# Engineering a Nanobody Against a DUF503 Domain Protein

The target was a DUF503 domain-containing protein from an Acidimicrobiia bacterium: MAALILDVRLPGCRSLKDKRSVLRPILERLQHRFEVSVAEVDHQDLWQRAGLGVAAVSSSTAVLERLLDDVERYVWAQADIEVIEARRRWLEAD

The starting binder was a 113-residue nanobody (VHH): DVQLVESGGGLVQPGGSLRLSCAASESFFSNFYWAWYRQGPGEQRELVAVIGTLGLTKYADSVKGRFTISRDNAKNMVYLLMSNLRPEDTAVYYCNRFLGEPWGQGTQVTVSS

Predicted complex (target, then binder):
């Protein structure tokens, strides 16, 4: 299994309500378009910053790599969000 | 703390090329998005180019098609290849983590005939 953590900025947000309006459609599209679980995992009380957590499972490392690459590319392309750091974690199935 | 050393600037004629280099003392260099910025005389520092962890890039409209940002994670280096330079590209160029601090001293690029 694998996880991707994205540290992102939301420069146009002026409230936590604005932040949810920007993030919710992105997280929903990620979940529906890709076979991943997604959530905000850090900076929940900052209106211009978010840590996004993405997790996926597969028997194929190559499938996981492509999937996380596609997720990161998708987030990178969003106009209202700026990615500043991306980290990956790998966990072998027991 | 991050230390940033920019180099490769100089005087060049219009239409010329330069390659800027940035040495970064950043322990988690490969995890960060990196950027080049520039500041002309009396101007605010502006974003020129960004490169992400997957090698995807974004450019300011004024430099698109002429500049290429790249990175070497093994050497903790960021580069900016500048082609077809114009007088309006004259500035001090800085590298940094995208939206990061602090700043290095920069490297001067001067484009004049």
């Amino acid at each position: 299994m694998a996880a991707l953590i994205l540290d992102v900025r939301l420069p146009g947000c002026r409230s936590l309500k604005d932040k949810r309006s920007v993030l919710r459609p992105i997280l929903e599209r990620l979940q529906h378009r890709f076979e991943v679980s997604v959530a905000e995992v850090d900076h929940q009380d900052l209106w211009q910053r978010a840590g996004l957590g993405v997790a996926a499972v597969s028997s194929s490392t190559a499938v996981l790599e492509r999937l996380l690459d596609d997720v990161e590319r998708y987030v990178w392309a969003q106009a209202d969000i700026e990615v500043i750091e991306a980290r990956r974690r790998w966990l072998e199935a027991d | 703390d991050v230390q940033l050393v920019e180099s490769g600037g100089g005087l060049v004629q219009p239409g010329g090329s330069l390659r800027l280099s940035c040495a970064a003392s950043e322990s988690f260099f490969s995890n960060f998005y990196w950027a080049w910025y520039r500041q002309g005389p009396g101007e605010q520092r502006e974003l020129v180019a960004v490169i992400g962890t997957l090698g995807l890039t974004k450019y300011a409209d004024s430099v698109k098609g002429r500049f290429t940002i790249s990175r070497d994670n093994a050497k903790n280096m960021v580069y900016l290849l500048m082609s077809n330079l114009r007088p309006e590209d004259t500035a001090v160029y800085y590298c940094n983590r995208f939206l990061g601090e602090p700043w290095g001293q920069g490297t001067q690029v001067t484009v004049s005939s």

The site combined a helical surface of the target (Asp69, Glu72, Arg73, Trp76, Ala77) with neighboring strands (Arg9, Arg49 and Glu82 through Arg88). In the starting complex, the nanobody's CDR1 loop lay along the target's Ile84 to Arg87, CDR2 faced the helix, and CDR3 reached Arg9, Glu82 and Ile84. Numbering runs sequentially along each chain, without an antibody scheme.

All structures were computed, and every binding outcome is a prediction drawn from them rather than a measurement. Each mutant was built from the running best and compared with it.

## 1. Phe32Ser + Leu54Pro

This mutant was predicted to be strongly deleterious. In the starting nanobody, Phe32 of CDR1 packed against the target's Glu85, and Leu54 of CDR2 against Asp69 and Glu72. Serine offers little packing surface and proline restricts the backbone, so either could have disturbed its loop. No reliable complex emerged to distinguish these possibilities.

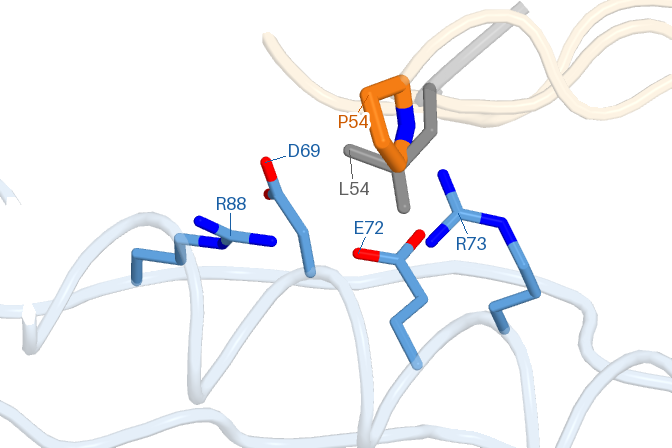
Leu54Pro is shown near target Asp69, Glu72, Arg73 and Arg88, with the old side chain gray, the new one orange and the target's residues blue. Throughout, dashed lines are the polar contacts of just the one model drawn; the text goes by what most predictions agree on, which may be fewer bonds.

## 2. Val50Ala + Leu54Ile

Predicted affinity decreased. Val50 in CDR2 had rested against the target's Trp76, which the shorter alanine only grazed. Ile54 kept leucine's contacts with target Asp69 and Glu72, and the binder's Tyr33 gained packing on Glu85. Poorer coverage of the tryptophan ring was a plausible cause, although neither mutation was tested alone.

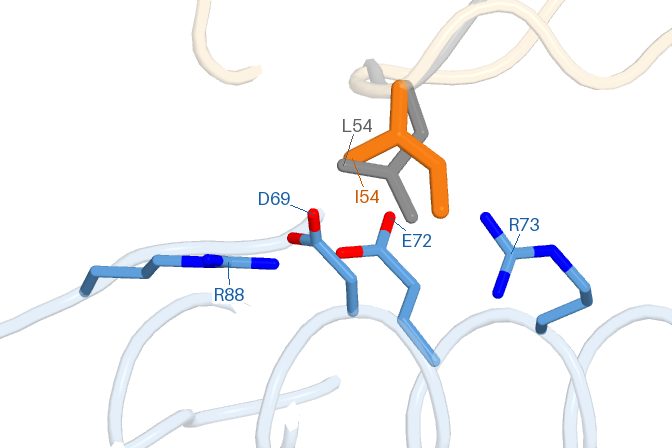
Leu54Ile is shown beside target Asp69, Glu72, Arg73 and Arg88.

## 3. Tyr33Asp + Phe98Arg

The pair underperformed badly in silico, and its placement on the target was uncertain. Tyr33 in CDR1 had spanned helix and strand, hydrogen-bonding to target Glu72, packing on Trp76, Val83 and Ile84, and pairing its backbone with that of Ile84. Phe98 in CDR3 had packed on Glu82 and Ile84. Exchanging both rings for charged groups probably deprived the target's nonpolar patch of its partners.

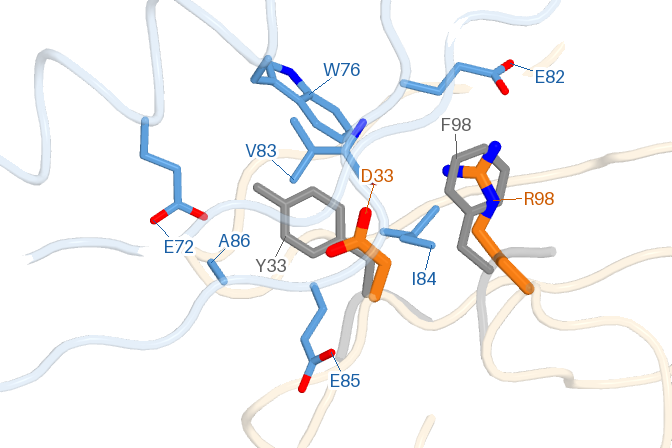
Tyr33Asp + Phe98Arg is laid onto the earlier design's pose, near target Glu72, Trp76 and Glu82 through Ala86.

## 4. Phe32Tyr + Leu54Met

These mutations were expected to hurt severely. Both were conservative: one added a hydroxyl to the ring beside target Glu85, and the other put a flexible, unbranched chain beside Asp69 and Glu72. The mutant had no dependable bound model, so contacts could not explain the size of the effect.

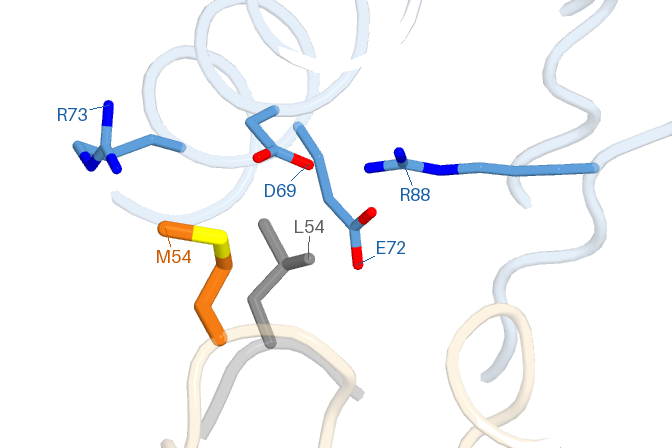
Leu54Met is shown with target Asp69, Glu72, Arg73 and Arg88.

## 5. Asn31Leu + Thr53Gln

Predicted affinity fell sharply, and the binder could not be positioned with confidence. Asn31 in CDR1 had packed on target Arg87 and formed a backbone hydrogen bond with Ala86, while Thr53 in CDR2 had hydrogen-bonded to Glu72. Leucine may have suited its charged surroundings poorly, or glutamine may have been too long to reproduce threonine's bond.

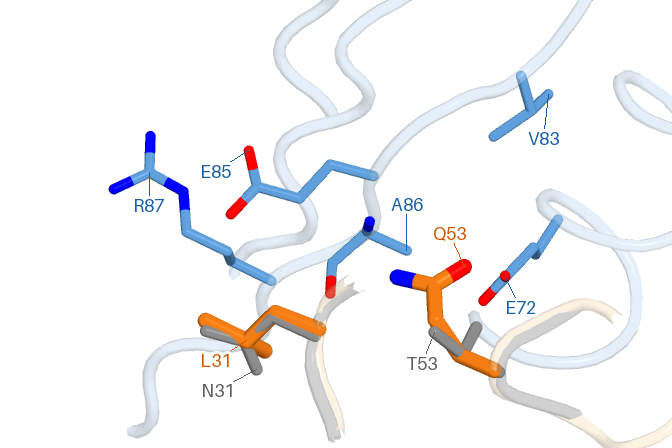
Asn31Leu + Thr53Gln is overlaid on the earlier pose, with target Glu72, Val83, Glu85, Ala86 and Arg87.

## 6. Leu99Asp + Glu101Gly

This CDR3 mutant was predicted to be beneficial and became the running best. Leu99 had packed on target Arg9 and Ile84; Asp99 retained only Ile84, while the backbone of neighboring Phe98 gained a hydrogen bond to Arg9. Position 101 made no lasting contact as either residue. Moving a negative charge toward Arg9 may have helped, as may glycine's flexibility, but the two effects were not separated.

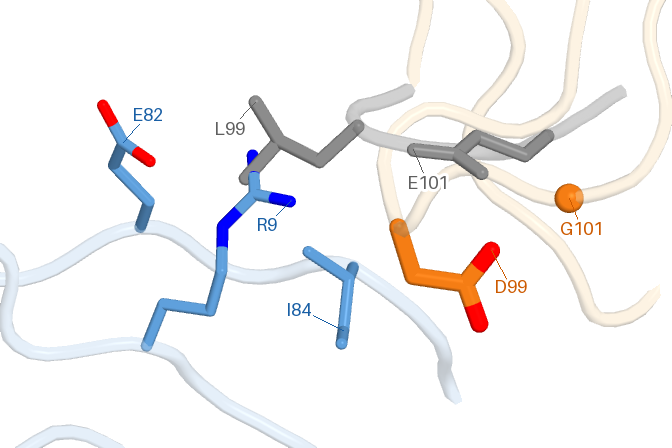
Leu99Asp + Glu101Gly is shown with target Arg9, Glu82 and Ile84.

## 7. Phe32Leu + Phe98Thr

Against the new running best, this mutant underperformed heavily in silico and yielded no trustworthy complex. Phe32 had packed on target Glu85, and Phe98 on Glu82 and Ile84, with its backbone bonded to Arg9. Shrinking both side chains may have left too little nonpolar surface against the strand.

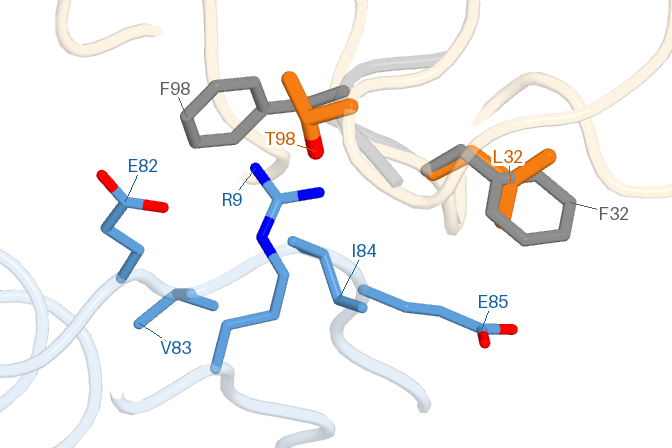
Phe32Leu + Phe98Thr is superimposed on the earlier pose, beside target Arg9 and Glu82 through Glu85.

## 8. Asn31Asp

This single mutation was predicted to be highly deleterious. In the running best, Asn31 packed on target Glu85 as well as Arg87. Aspartate kept the Arg87 contact and the backbone bond to Ala86 but lost Glu85, and new packing of the binder's Leu54 on target Arg73 did not compensate. Because asparagine and aspartate are nearly the same shape, repulsion from Glu85 was the likeliest explanation.

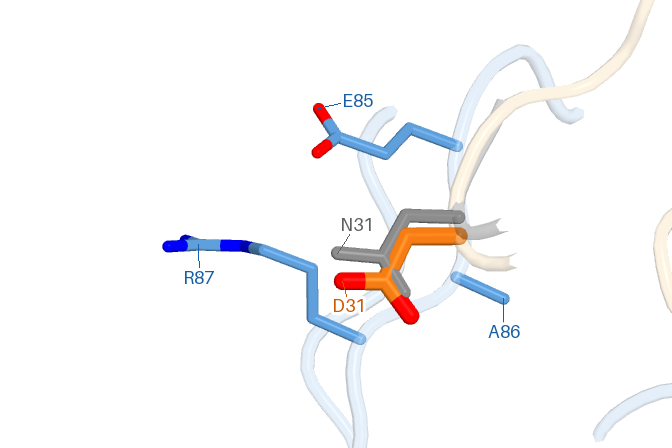
Asn31Asp is shown next to target Glu85, Ala86 and Arg87.

## 9. Asn31Ser + Phe98Ile

Predicted affinity increased, and both mutations were carried forward. Ser31 gave up target Arg87 but added a hydrogen bond to Glu85, keeping its packing there and the backbone bond to Ala86. Ile98 stayed on Ile84, without phenylalanine's contacts to Glu82 and Arg9. The binder's Phe32 also gained packing on target Ile84, and Asp99 on Arg9. A small hydroxyl donor is a natural partner for a carboxylate, though a better fit around Ile84 may have contributed too.

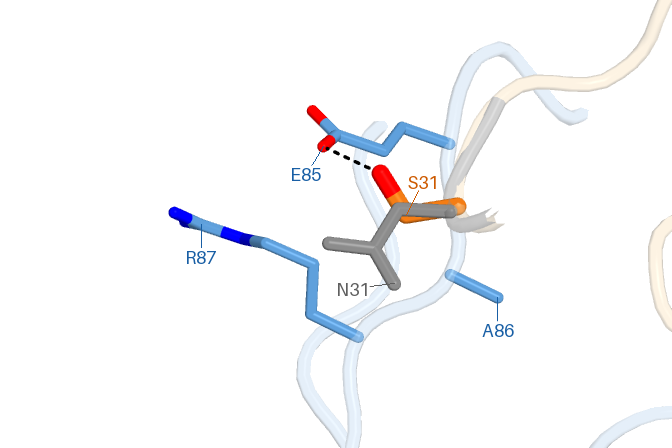
Asn31Ser is shown beside target Glu85, Ala86 and Arg87.

## 10. Ser31Gly + Leu56Phe

The combination was expected to hurt considerably. Gly31 preserved the backbone bond to target Ala86 but lost both the hydrogen bond and the packing with Glu85. In CDR2, Phe56 packed on Arg73 and Trp76 as leucine had. Target Arg9 gained a bond to the binder's Ile98 backbone and lost its packing with Asp99. The missing serine offered the clearest explanation, although a cost from the bulkier Phe56 could not be excluded.

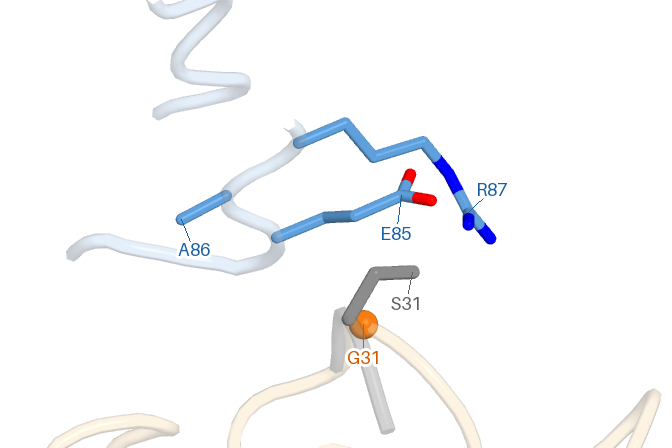
Ser31Gly is shown with target Glu85, Ala86 and Arg87.

## 11. Ser31Asn + Ile98Arg

A large decrease in affinity was predicted. Restoring Asn31 recovered packing on target Arg87 but sacrificed the hydrogen bond to Glu85. Arg98 lay against Glu82 instead of Ile84. The binder's Phe32 also lost target Ile84, and Asp99 lost Arg9, suggesting a looser fit for both CDR1 and CDR3.

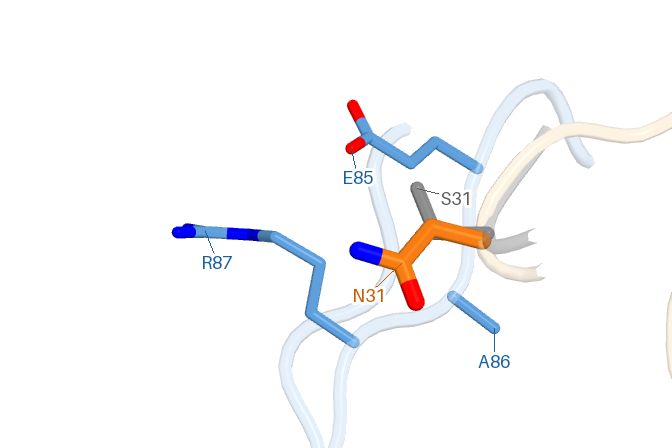
Ser31Asn is shown near target Glu85, Ala86 and Arg87.

## 12. Ser31Gly + Tyr33Val

In silico, this mutant fell far short of the running best, with no well-defined binding mode. Glycine removed the hydroxyl that had bonded to target Glu85. Valine, short and nonpolar, could not supply tyrosine's hydrogen bond to Glu72 and probably covered less of Trp76, Val83 and Ile84.

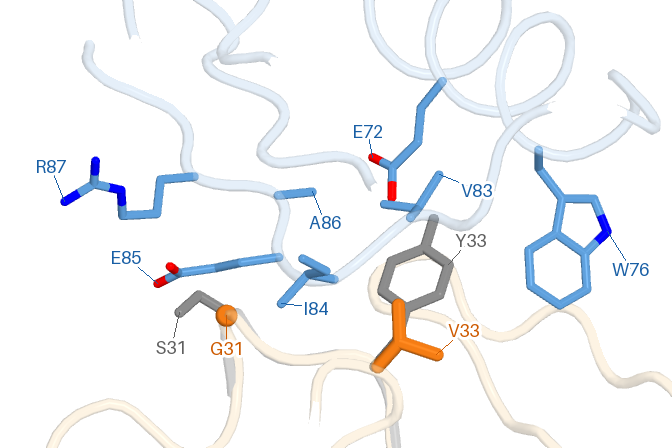
Ser31Gly + Tyr33Val is placed on the earlier pose, with target Glu72, Trp76 and Val83 through Arg87.

## 13. Tyr33Lys + Lys58Phe

These substitutions were predicted to be severely deleterious, and no credible complex was obtained. Lys58 in CDR2 had packed on target Trp76 and hydrogen-bonded to its backbone, a bond that a phenylalanine side chain cannot make. Lys33 could in principle have paired with Glu72, but lacked tyrosine's broad ring. Both mutations thus altered partners of Trp76, which may explain the result.

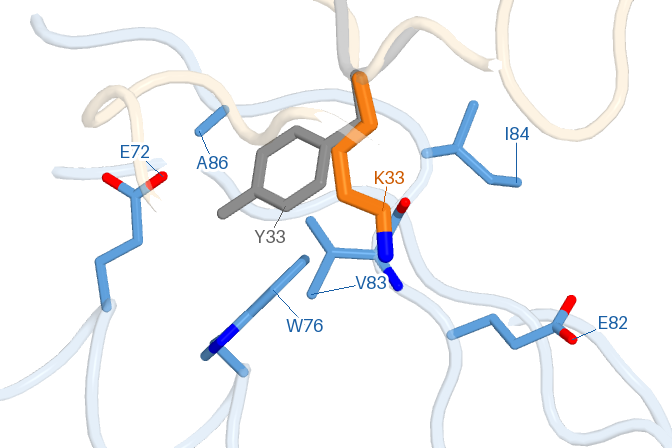
Tyr33Lys is shown with target Glu72, Trp76, Glu82, Val83, Ile84 and Ala86.

## 14. Ile98Arg

On its own, this mutation decreased predicted affinity. Arg98 traded packing on target Ile84 for Glu82 and made a backbone hydrogen bond to Arg9, while the binder's Asp99 lost its packing on Arg9. No salt bridge to Glu82 appeared, so the position seemed to need nonpolar contact more than charge. The penalty was milder than in mutant 11, which differed only by having Asn31, supporting a separate benefit from Ser31.

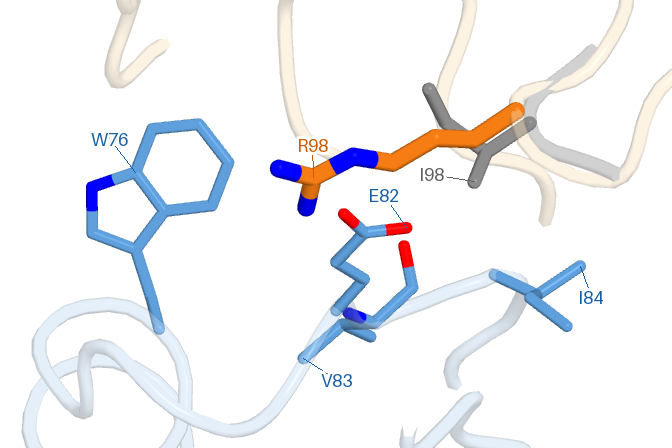
Ile98Arg is shown beside target Trp76, Glu82, Val83 and Ile84.

## 15. Phe28Ile + Tyr33Val

Binding was expected to suffer greatly, and the mutant's orientation remained unresolved. Phe28 in CDR1 had only brushed target Glu85, whereas Tyr33 had engaged Glu72, Trp76, Val83 and Ile84. Losing tyrosine was therefore the likelier cause, consistent with mutants 3, 12 and 13, though Phe28 might also have supported the loop's shape.

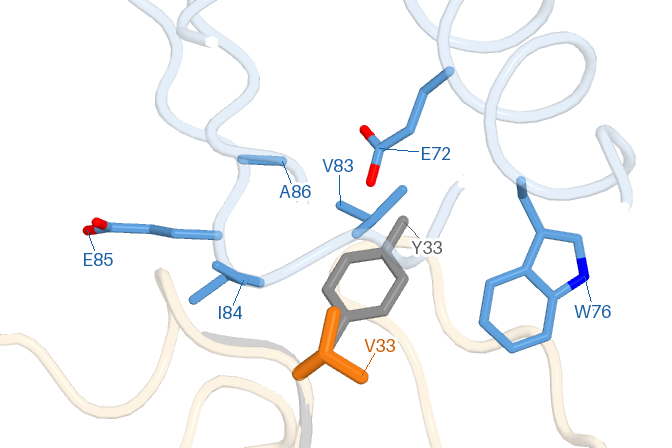
Tyr33Val is shown with target Glu72, Trp76 and Val83 through Ala86.

## 16. Leu56Asp

This mutant outperformed the running best in silico and replaced it. Asp56 kept leucine's packing on target Arg73 and Trp76 and added a salt bridge to Arg73. The binder's Ile98 also gained contact with target Val83. The benefit probably came from complementing the arginine's charge, which neither leucine nor phenylalanine could do.

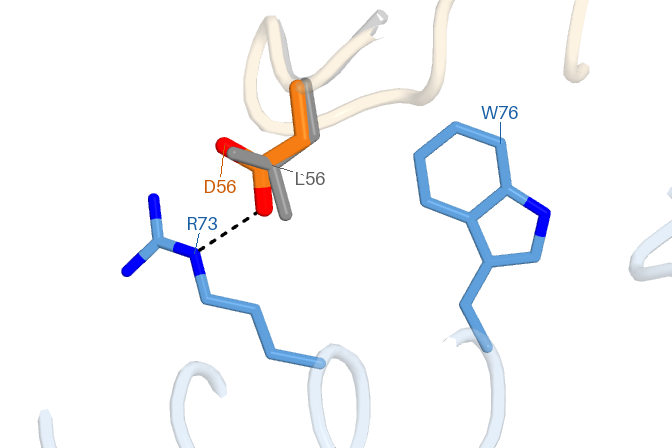
Leu56Asp is shown next to target Arg73 and Trp76.

## The final design

Mutant 16 was the best overall, carrying Asn31Ser + Leu56Asp + Phe98Ile + Leu99Asp + Glu101Gly: DVQLVESGGGLVQPGGSLRLSCAASESFFSSFYWAWYRQGPGEQRELVAVIGTLGDTKYADSVKGRFTISRDNAKNMVYLLMSNLRPEDTAVYYCNRIDGGPWGQGTQVTVSS

It far outperformed the starting nanobody in silico. Its interface was modeled with confidence and included a salt bridge between the binder's Asp99 and target Arg9.

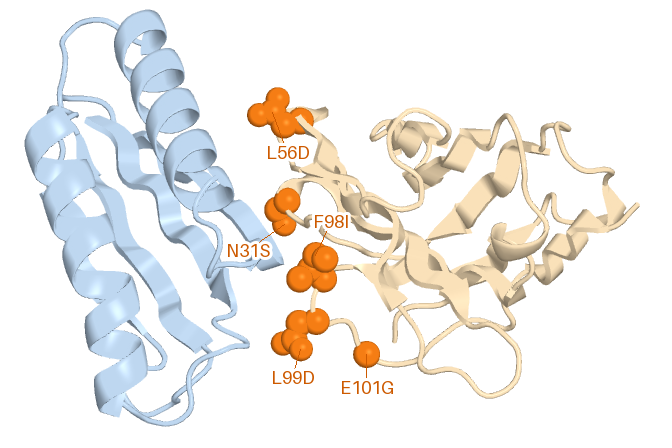
The whole final complex is shown with the target pale blue, the binder pale orange and the side chains that differ from the start as orange spheres.

## What this target wants from a binder

The predictions favored nonpolar coverage of the target's Trp76, Val83 and Ile84. Binder Tyr33 spanned all three while hydrogen-bonding to Glu72. Val50 and Lys58 flanked Trp76, Phe32 and Ile98 covered Ile84, and Leu54 lay along the helix. Backbone bonds from binder positions 31 and 33 secured the strand.

Around this center, the models favored short polar side chains matched to target charges: Ser31 for Glu85, Thr53 for Glu72, Asp56 for Arg73 and Asp99 for Arg9.

The clearest choices to avoid, each predicted to hurt on its own, were aspartate at binder position 31 and arginine at 98. Every mutant that replaced Phe32, Tyr33, Val50, Thr53, Leu54 or Lys58 also underperformed in silico, but each carried a second mutation, so the case for keeping any one of them was less direct.